The starting design is a nanobody of 120 residues, modelled against the biopolymer transporter ExbD from Sphingomonadaceae, or possibly a single domain of it.

Target sequence: MAMSTGGGGEDAPLSDINTTPLVDVMLGGQCAVFWNQSRVRSQELLQLAVDKLKTEIDRQGGPNAAGLTLPEAHIRGDVNSPYRCIGGTIFTMQQAGFARVGFISEPAPAGG

Starting nanobody: QVQLQESGGGLVQAGGSLRLSCAASGSISSIKTMGWYRQAPGKEREFVAGISRYGTTFYADSVKGRFTISRDNDTVYLQMNSLKPEDTAVYYCAAGLKPYVFRPRDMDYWGQGTQVTVSS

Predicted starting complex, target first:
């Protein structure tokens, strides 16, 4: 009995995985901004965001690729993050060229 | 509205160089991408090179290493070196309002084109 369902179409791992590219930026105390757990300044954030967009576009086959999906940016911070820090970070990501930028407050850690 | 004005086209011998310019005017603060496209007789318009407002550049494989796109304020340039007869085409400048979008059908404004002819 030959059971060959592999190789073609959407596999279960792809259907179980969110394939939308996502960039997370973390806000810490005193308006600290973190990219991949490293503190960055606003000019560094801008360059990292631009580079990420380039990398994702190239990974998808270039700017003319059919079905090109630009990544979304999510800014994650706690409820005490000052509004000016949230707004400044959003502005920086928009200046890099992200069309979709959202703020997501982090839930309290589980398992207290 | 955005107006685009190309210049710099002409006749050149194979192996030569040309520099195209595209000046943008009007409501240019909304422009997110600019690029160069070309259309040879009997062929579809194809992407040549593009630049985002953030300085990121992209090139078609057929011109990589020979052409360089650059930007100075509202003017975008295409330096074309080592020109081949296959590069003969009408070259168009285009501008887009969406970031990192360079497909010809998705560009929002087009120039009138400038002829580049590369002779043997």
């Amino acid at each position: 009995m030959a059971m060959s369902t592999g190789g073609g179409g959407e596999d279960a791992p792809l259907s179980d995985i969110n394939t939308t590219p996502l960039v997370d930026v973390m806000l810490g105390g005193q308006c600290a901004v973190f990219w991949n757990q490293s503190r960055v300044r606003s000019q560094e954030l801008l360059q990292l965001a631009v580079d990420k967009l380039k990398t994702e576009i190239d990974r998808q086959g270039g700017p003319n690729a059919a079905g090109l999906t630009l990544p979304e940016a999510h800014i994650r911070g706690d409820v005490n993050s000052p509004y000016r820090c949230i707004g400044g970070t959003i502005f920086t990501m928009q200046q890099a060229g992200f069309a979709r930028v959202g703020f997501i407050s982090e839930p309290a850690p589980a398992g207290g | 509205q955005v107006q685009l004005q190309e210049s710099g086209g002409g006749l050149v011998q194979a192996g030569g160089s040309l520099r195209l310019s595209c000046a943008a005017s009007g409501s240019i603060s909304s422009i997110k991408t600019m690029g160069w496209y070309r259309q040879a007789p009997g062929k579809e318009r194809e992407f040549v090179a593009g630049i985002s407002r953030y300085g990121t550049t992209f090139y078609a494989d057929s011109v990589k290493g020979r052409f360089t796109i650059s930007r100075d304020n509202d003017t975008v340039y295409l330096q074309m070196n080592s020109l081949k007869p296959e590069d003969t085409a009408v070259y168009y400048c285009a501008a887009g309002l969406k970031p990192y979008v360079f497909r010809p059908r998705d560009m929002d404004y087009w120039g009138q084109g400038t002829q580049v002819t590369v002779s043997s």

Residues are numbered sequentially along each chain, without an antibody numbering scheme. All structures and binding changes described here are computed, and none is measured in a laboratory.

The nanobody sits against helical residues of the target, from Val50 to Ile57 and at Gln95 and Ala96, and against a loop bearing Pro63 and Asn64. In CDR2, Tyr54 rests on the target's Val50, Gln95, Ala96 and Gly97. Binder Thr56 and Thr57 meet target Lys54, which also lies against binder Phe58, as do target Ile57 and Pro63. In CDR3, Pro99 touches target Gly97, and Tyr100 lies against target Leu53, Ile57 and Gly97. The target loop is met by the binder's Phe102, Arg103 and framework Phe47.

Every swap below is in the binder, and each variant is compared with the running best, initially this design.

## Arginine at 54, histidine at 100

Swapping Tyr54 to Arg and Tyr100 to His gives a variant that ranks far lower, with no reliable placement on the target. Both tyrosines lie on largely nonpolar surface, and Tyr100 also hydrogen-bonds to the backbone of target Ala96. A charge and a smaller, more polar ring may suit that surface poorly, but their effects cannot be separated.

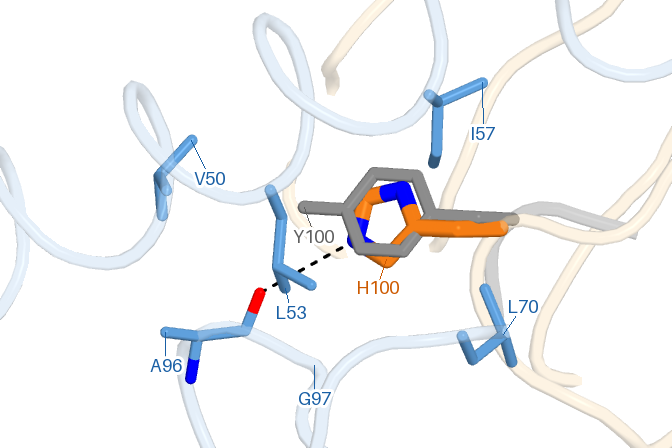
Tyr100 to His near target Leu53, Ile57 and Ala96, with the old side chain gray, the new one orange and target residues blue. These views use one predicted model apiece and draw its polar contacts as dashes; only those that persist from model to model count as bonds in the text.

## Histidine at 58

Phe58 to His is strongly disfavored by the calculation. The phenyl ring covers target Lys54, Ile57 and Pro63, whereas the variant finds no dependable pose. Histidine's polar ring is probably a poor partner for the hydrocarbon these side chains offer.

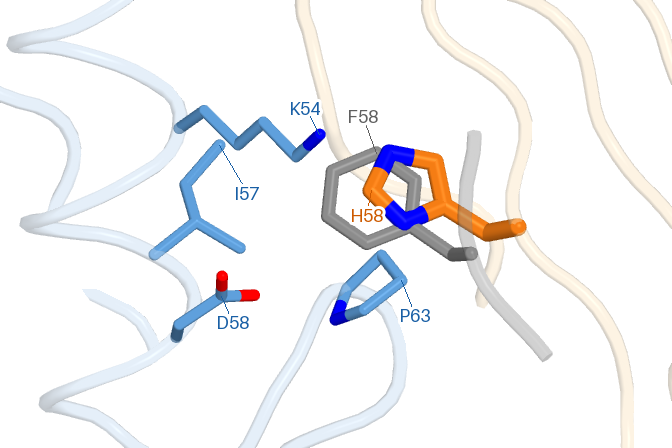
Phe58 to His beside target Lys54, Ile57, Asp58 and Pro63.

## Histidine at 103

With Arg103 to His, the nanobody is expected to be a much weaker binder. Arg103 lies against target Asn64 and hydrogen-bonds to it through the backbone. Histidine keeps the same backbone atoms, yet the complex becomes uncertain, suggesting that arginine's reach or charge matters.

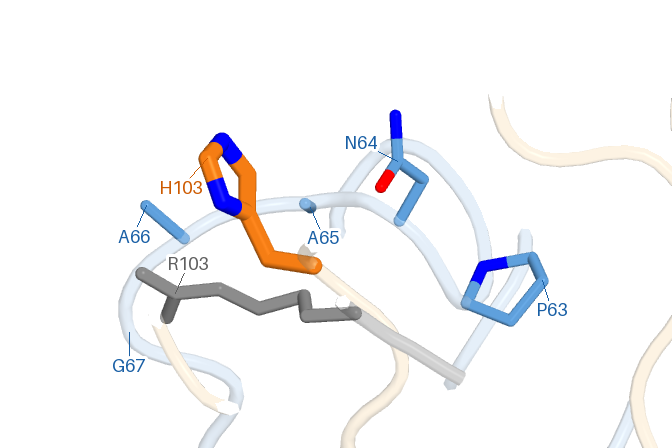
Arg103 to His along the target loop from Pro63 to Gly67.

## Lysine at 104

Pro104 to Lys ranks lower and leaves the docking unresolved. The proline only grazes target Asn64, so contacts explain little. Its rigid ring may help to shape CDR3.

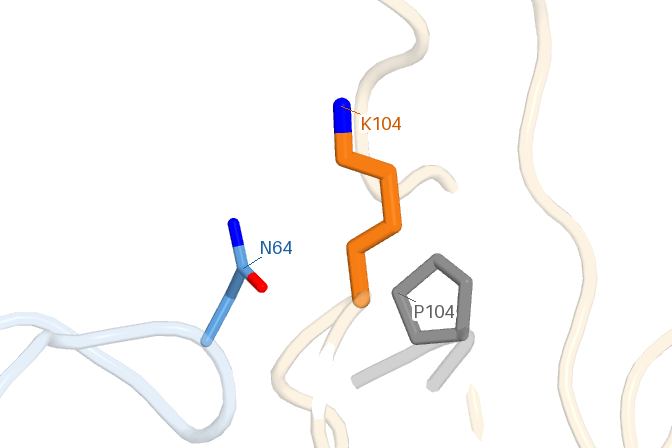
Pro104 to Lys near target Asn64.

## Valine at 100

Tyr100 to Val is predicted to be very harmful, and no convincing complex forms. Valine is nonpolar, but presumably too short to cover target Leu53, Ile57 and Gly97, and it has no hydroxyl to offer the Ala96 backbone. Hydrophobicity alone appears insufficient here.

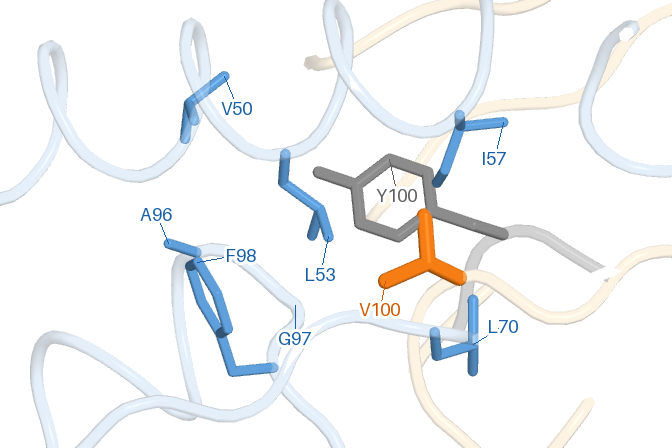
Tyr100 to Val among target Leu53, Ile57, Leu70, Ala96 and Gly97.

## Valine at 54

Tyr54 to Val is predicted to be harmless, ranking about level with the running best, which is retained. Valine keeps the contact with target Val50 and gives up those with Gln95, Ala96 and Gly97. The large ring therefore seems dispensable at this position.

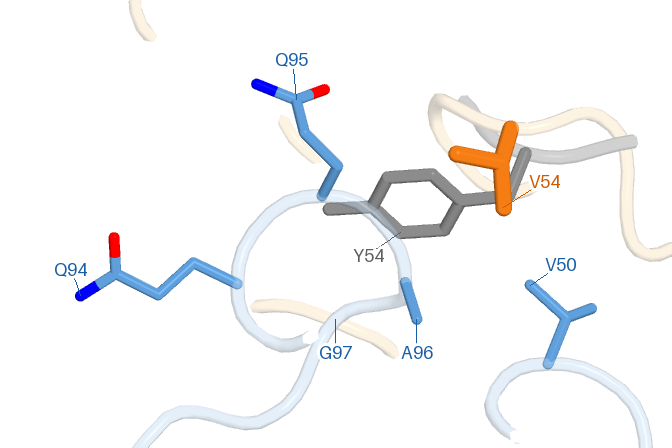
Tyr54 to Val beside target Val50 and the stretch from Gln94 to Gly97.

## Alanine at 99, glycine at 100

Together, Pro99 to Ala and Tyr100 to Gly rank far lower, without a trustworthy pose. Both original residues touch target Gly97. Removing the tyrosine side chain could be enough to explain the drop, though both swaps may also loosen CDR3.

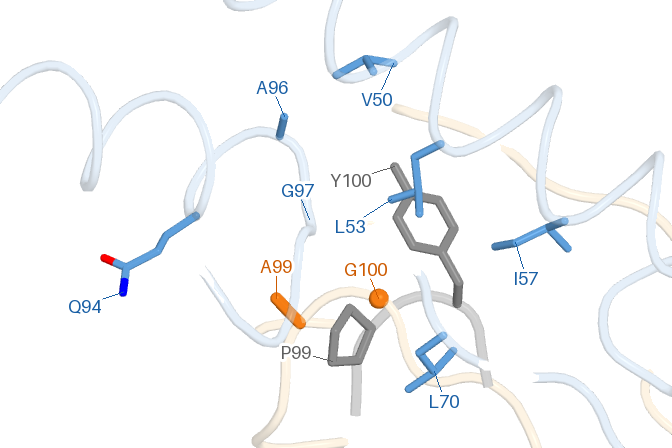
Pro99 to Ala and Tyr100 to Gly near target Leu53, Ile57, Ala96 and Gly97.

## Isoleucine at 58, glycine at 100

The calculation heavily disfavors Phe58 to Ile combined with Tyr100 to Gly. This pair removes both rings that rest on target Ile57, and the nanobody no longer settles reliably. Whether isoleucine alone would be tolerated remains unknown.

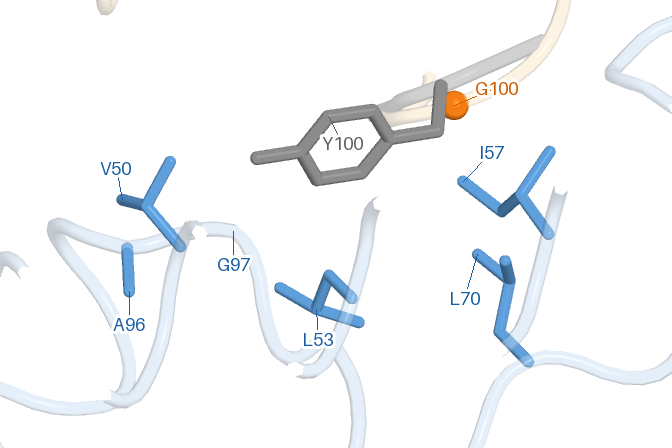
Tyr100 to Gly, with the variant laid onto the earlier design's pose, near target Leu53, Ile57 and Ala96.

## Isoleucine at 56

Thr56 to Ile is expected to make a weaker binder, and its placement is uncertain. Threonine lies against target Lys54. Isoleucine keeps the branched shape but adds bulk and loses the hydroxyl, either of which might be unwelcome beside the lysine.

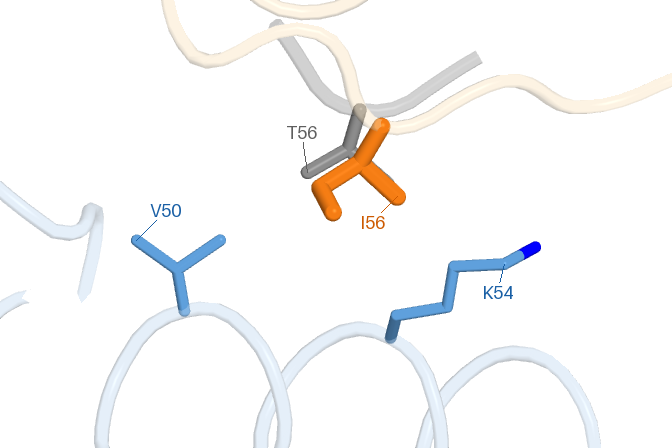
Thr56 to Ile beside target Val50 and Lys54.

## Aspartate at 54

Tyr54 to Asp ranks far lower and yields no credible pose. Since valine is tolerated, loss of the ring is an unlikely explanation. More plausibly, a negative charge is costly against target Val50 and Ala96, where it would shed water without finding a partner.

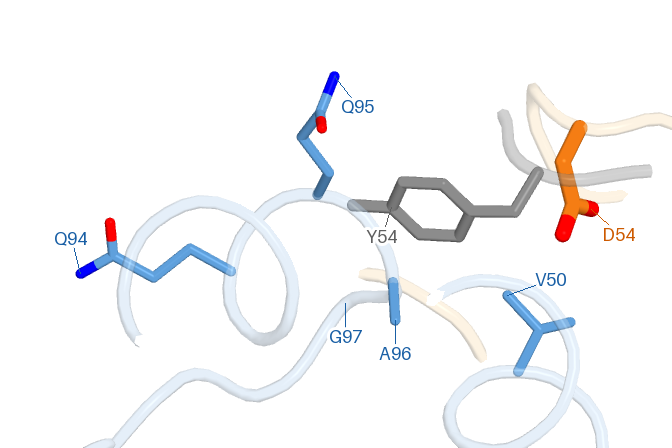
Tyr54 to Asp near target Val50, Gln95, Ala96 and Gly97.

## Threonine at 102

Phe102 to Thr is predicted to do considerable harm. Phenylalanine rests on target Pro63, while the variant cannot be placed with confidence. A short, polar, branched side chain probably covers the proline poorly.

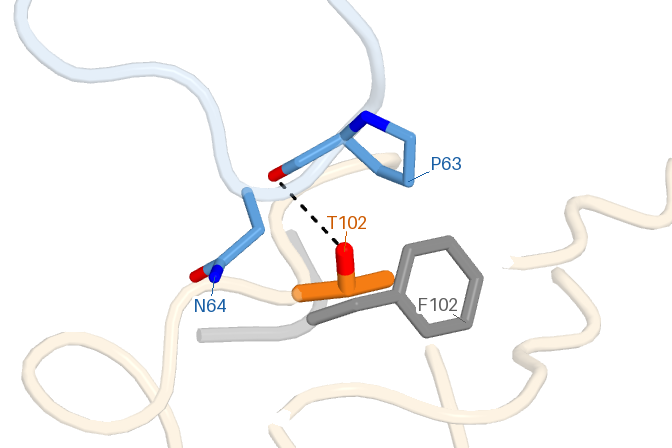
Phe102 to Thr beside target Pro63 and Asn64.

## Leucine at 57, lysine at 99

A variant carrying Thr57 to Leu and Pro99 to Lys is expected to be a far weaker binder, with no settled pose. Binder Thr57 bonds to target Lys54 through its backbone, which leucine could in principle preserve. Lysine replaces a rigid ring with a flexible, charged chain beside target Gly97. Neither swap can be singled out.

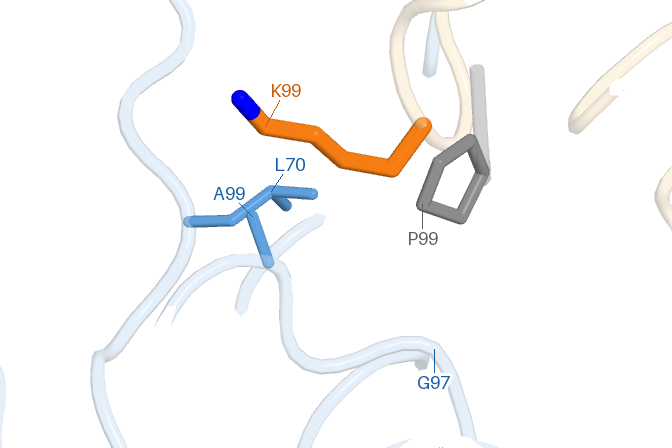
Pro99 to Lys near target Leu70, Gly97 and Ala99.

## Tyrosine at 56

Thr56 to Tyr is sharply disfavored, and the modelled complex is unreliable. Tyrosine has a hydroxyl but is much bulkier than the threonine that meets target Lys54. Together with the isoleucine result, this suggests limited room against the helix.

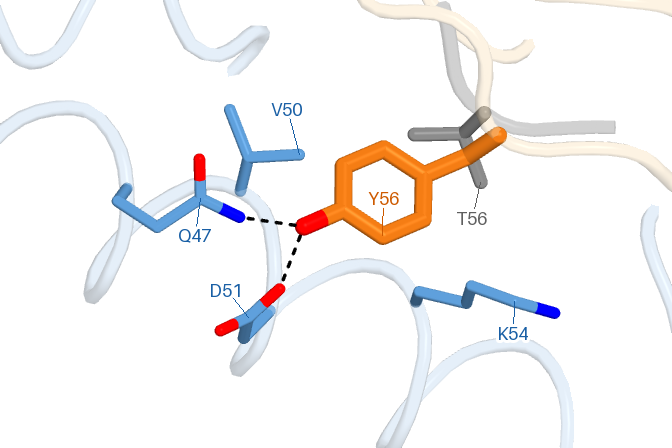
Thr56 to Tyr near target Gln47, Val50, Asp51 and Lys54.

## Tyrosine at 58, methionine at 100

Pairing Phe58 to Tyr with Tyr100 to Met ranks far lower, leaving the pose in doubt. The first swap adds a hydroxyl to the ring on target Ile57 and Pro63. The second removes a ring and the hydroxyl available to the target's Ala96 backbone. Either could be responsible.

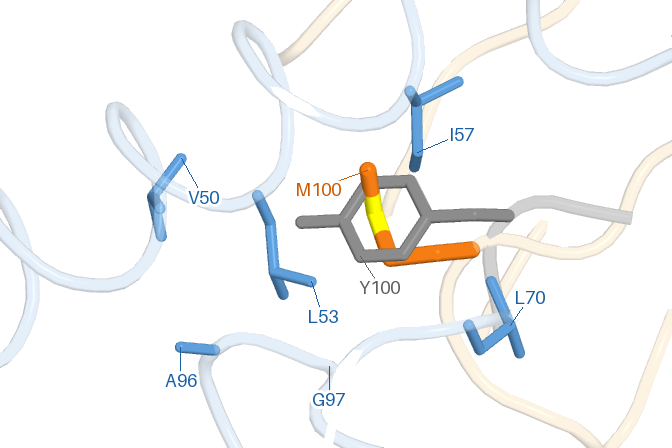
Tyr100 to Met among target Leu53, Ile57, Leu70, Ala96 and Gly97.

## Asparagine at 58

For Phe58 to Asn, the prediction is a much weaker binder with no clear placement. A small amide seems unable to replace the phenyl ring over target Lys54, Ile57 and Pro63. As with histidine, the result points to a need for broad nonpolar surface.

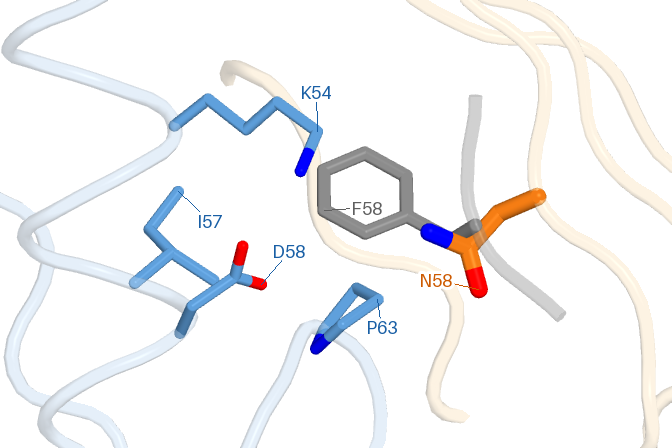
Phe58 to Asn beside target Lys54, Ile57, Asp58 and Pro63.

## Methionine at 102

Phe102 to Met ranks higher and becomes the running best. Methionine keeps the contact with target Pro63 and adds a backbone-to-backbone hydrogen bond with it. Binder Arg103 loses its backbone bond to target Asn64, but now touches Ala65 and bonds to the Ala66 backbone, while binder Tyr54 loses contact with target Gly97. Long and nonpolar where threonine is not, and more flexible than phenylalanine, methionine may cover the proline while letting the backbones approach.

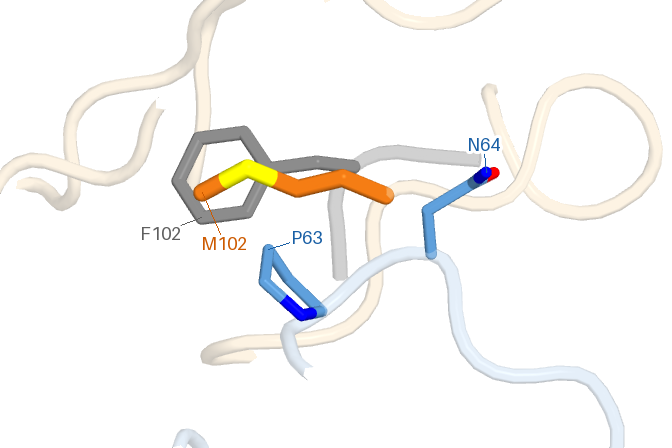
Phe102 to Met beside target Pro63 and Asn64.

## Histidine at 54, tyrosine at 101

Added to the Met102 design, Tyr54 to His and Val101 to Tyr are favored by the calculation, and both are carried forward. His54 keeps the contacts with target Val50 and Ala96 and a hydrogen bond to the Gln95 backbone, which tyrosine also makes in the Met102 design. It no longer packs against Gln95 but reaches Leu46.

Tyr101 extends valine's contact with target Leu70 to Leu68, and binder Tyr100 now touches Leu70 too. Binder Arg103 loses its contacts with target Ala65 and Ala66. Wider coverage of the leucines may explain the gain, but neither swap is tested alone.

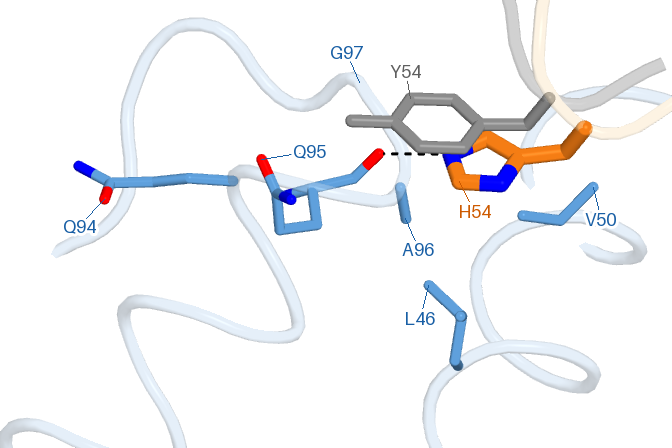
Tyr54 to His near target Leu46, Val50, Gln95 and Ala96.

## The final design and its interface

The best design overall carries Tyr54 to His, Val101 to Tyr and Phe102 to Met. It ranks far higher than the start, although its predicted interface is only moderately confident.

Final nanobody: QVQLQESGGGLVQAGGSLRLSCAASGSISSIKTMGWYRQAPGKEREFVAGISRHGTTFYADSVKGRFTISRDNDTVYLQMNSLKPEDTAVYYCAAGLKPYYMRPRDMDYWGQGTQVTVSS

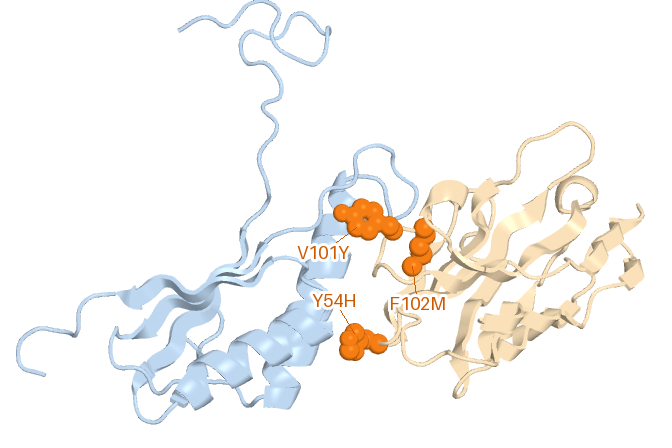
The whole final complex, with the target pale blue, the binder pale orange and side chains that differ from the start as orange spheres.

The predictions favor an interface built on binder Phe58 and Tyr100, which both cover target Ile57. Position 58 appears to need a broad nonpolar ring, and position 100 a large side chain able to bond to the target's Ala96 backbone. At the target loop, they favor flexible, nonpolar methionine at 102 against Pro63, with Arg103 kept beside Asn64 and Pro104 retained.

Position 54 is more permissive, accepting tyrosine or valine against target Val50. Histidine there is favored in combination with Tyr101 over target Leu68 and Leu70. The predictions argue against a negative charge at 54, more bulk than threonine at 56, polar replacements at 58, and short side chains at 100 or 102.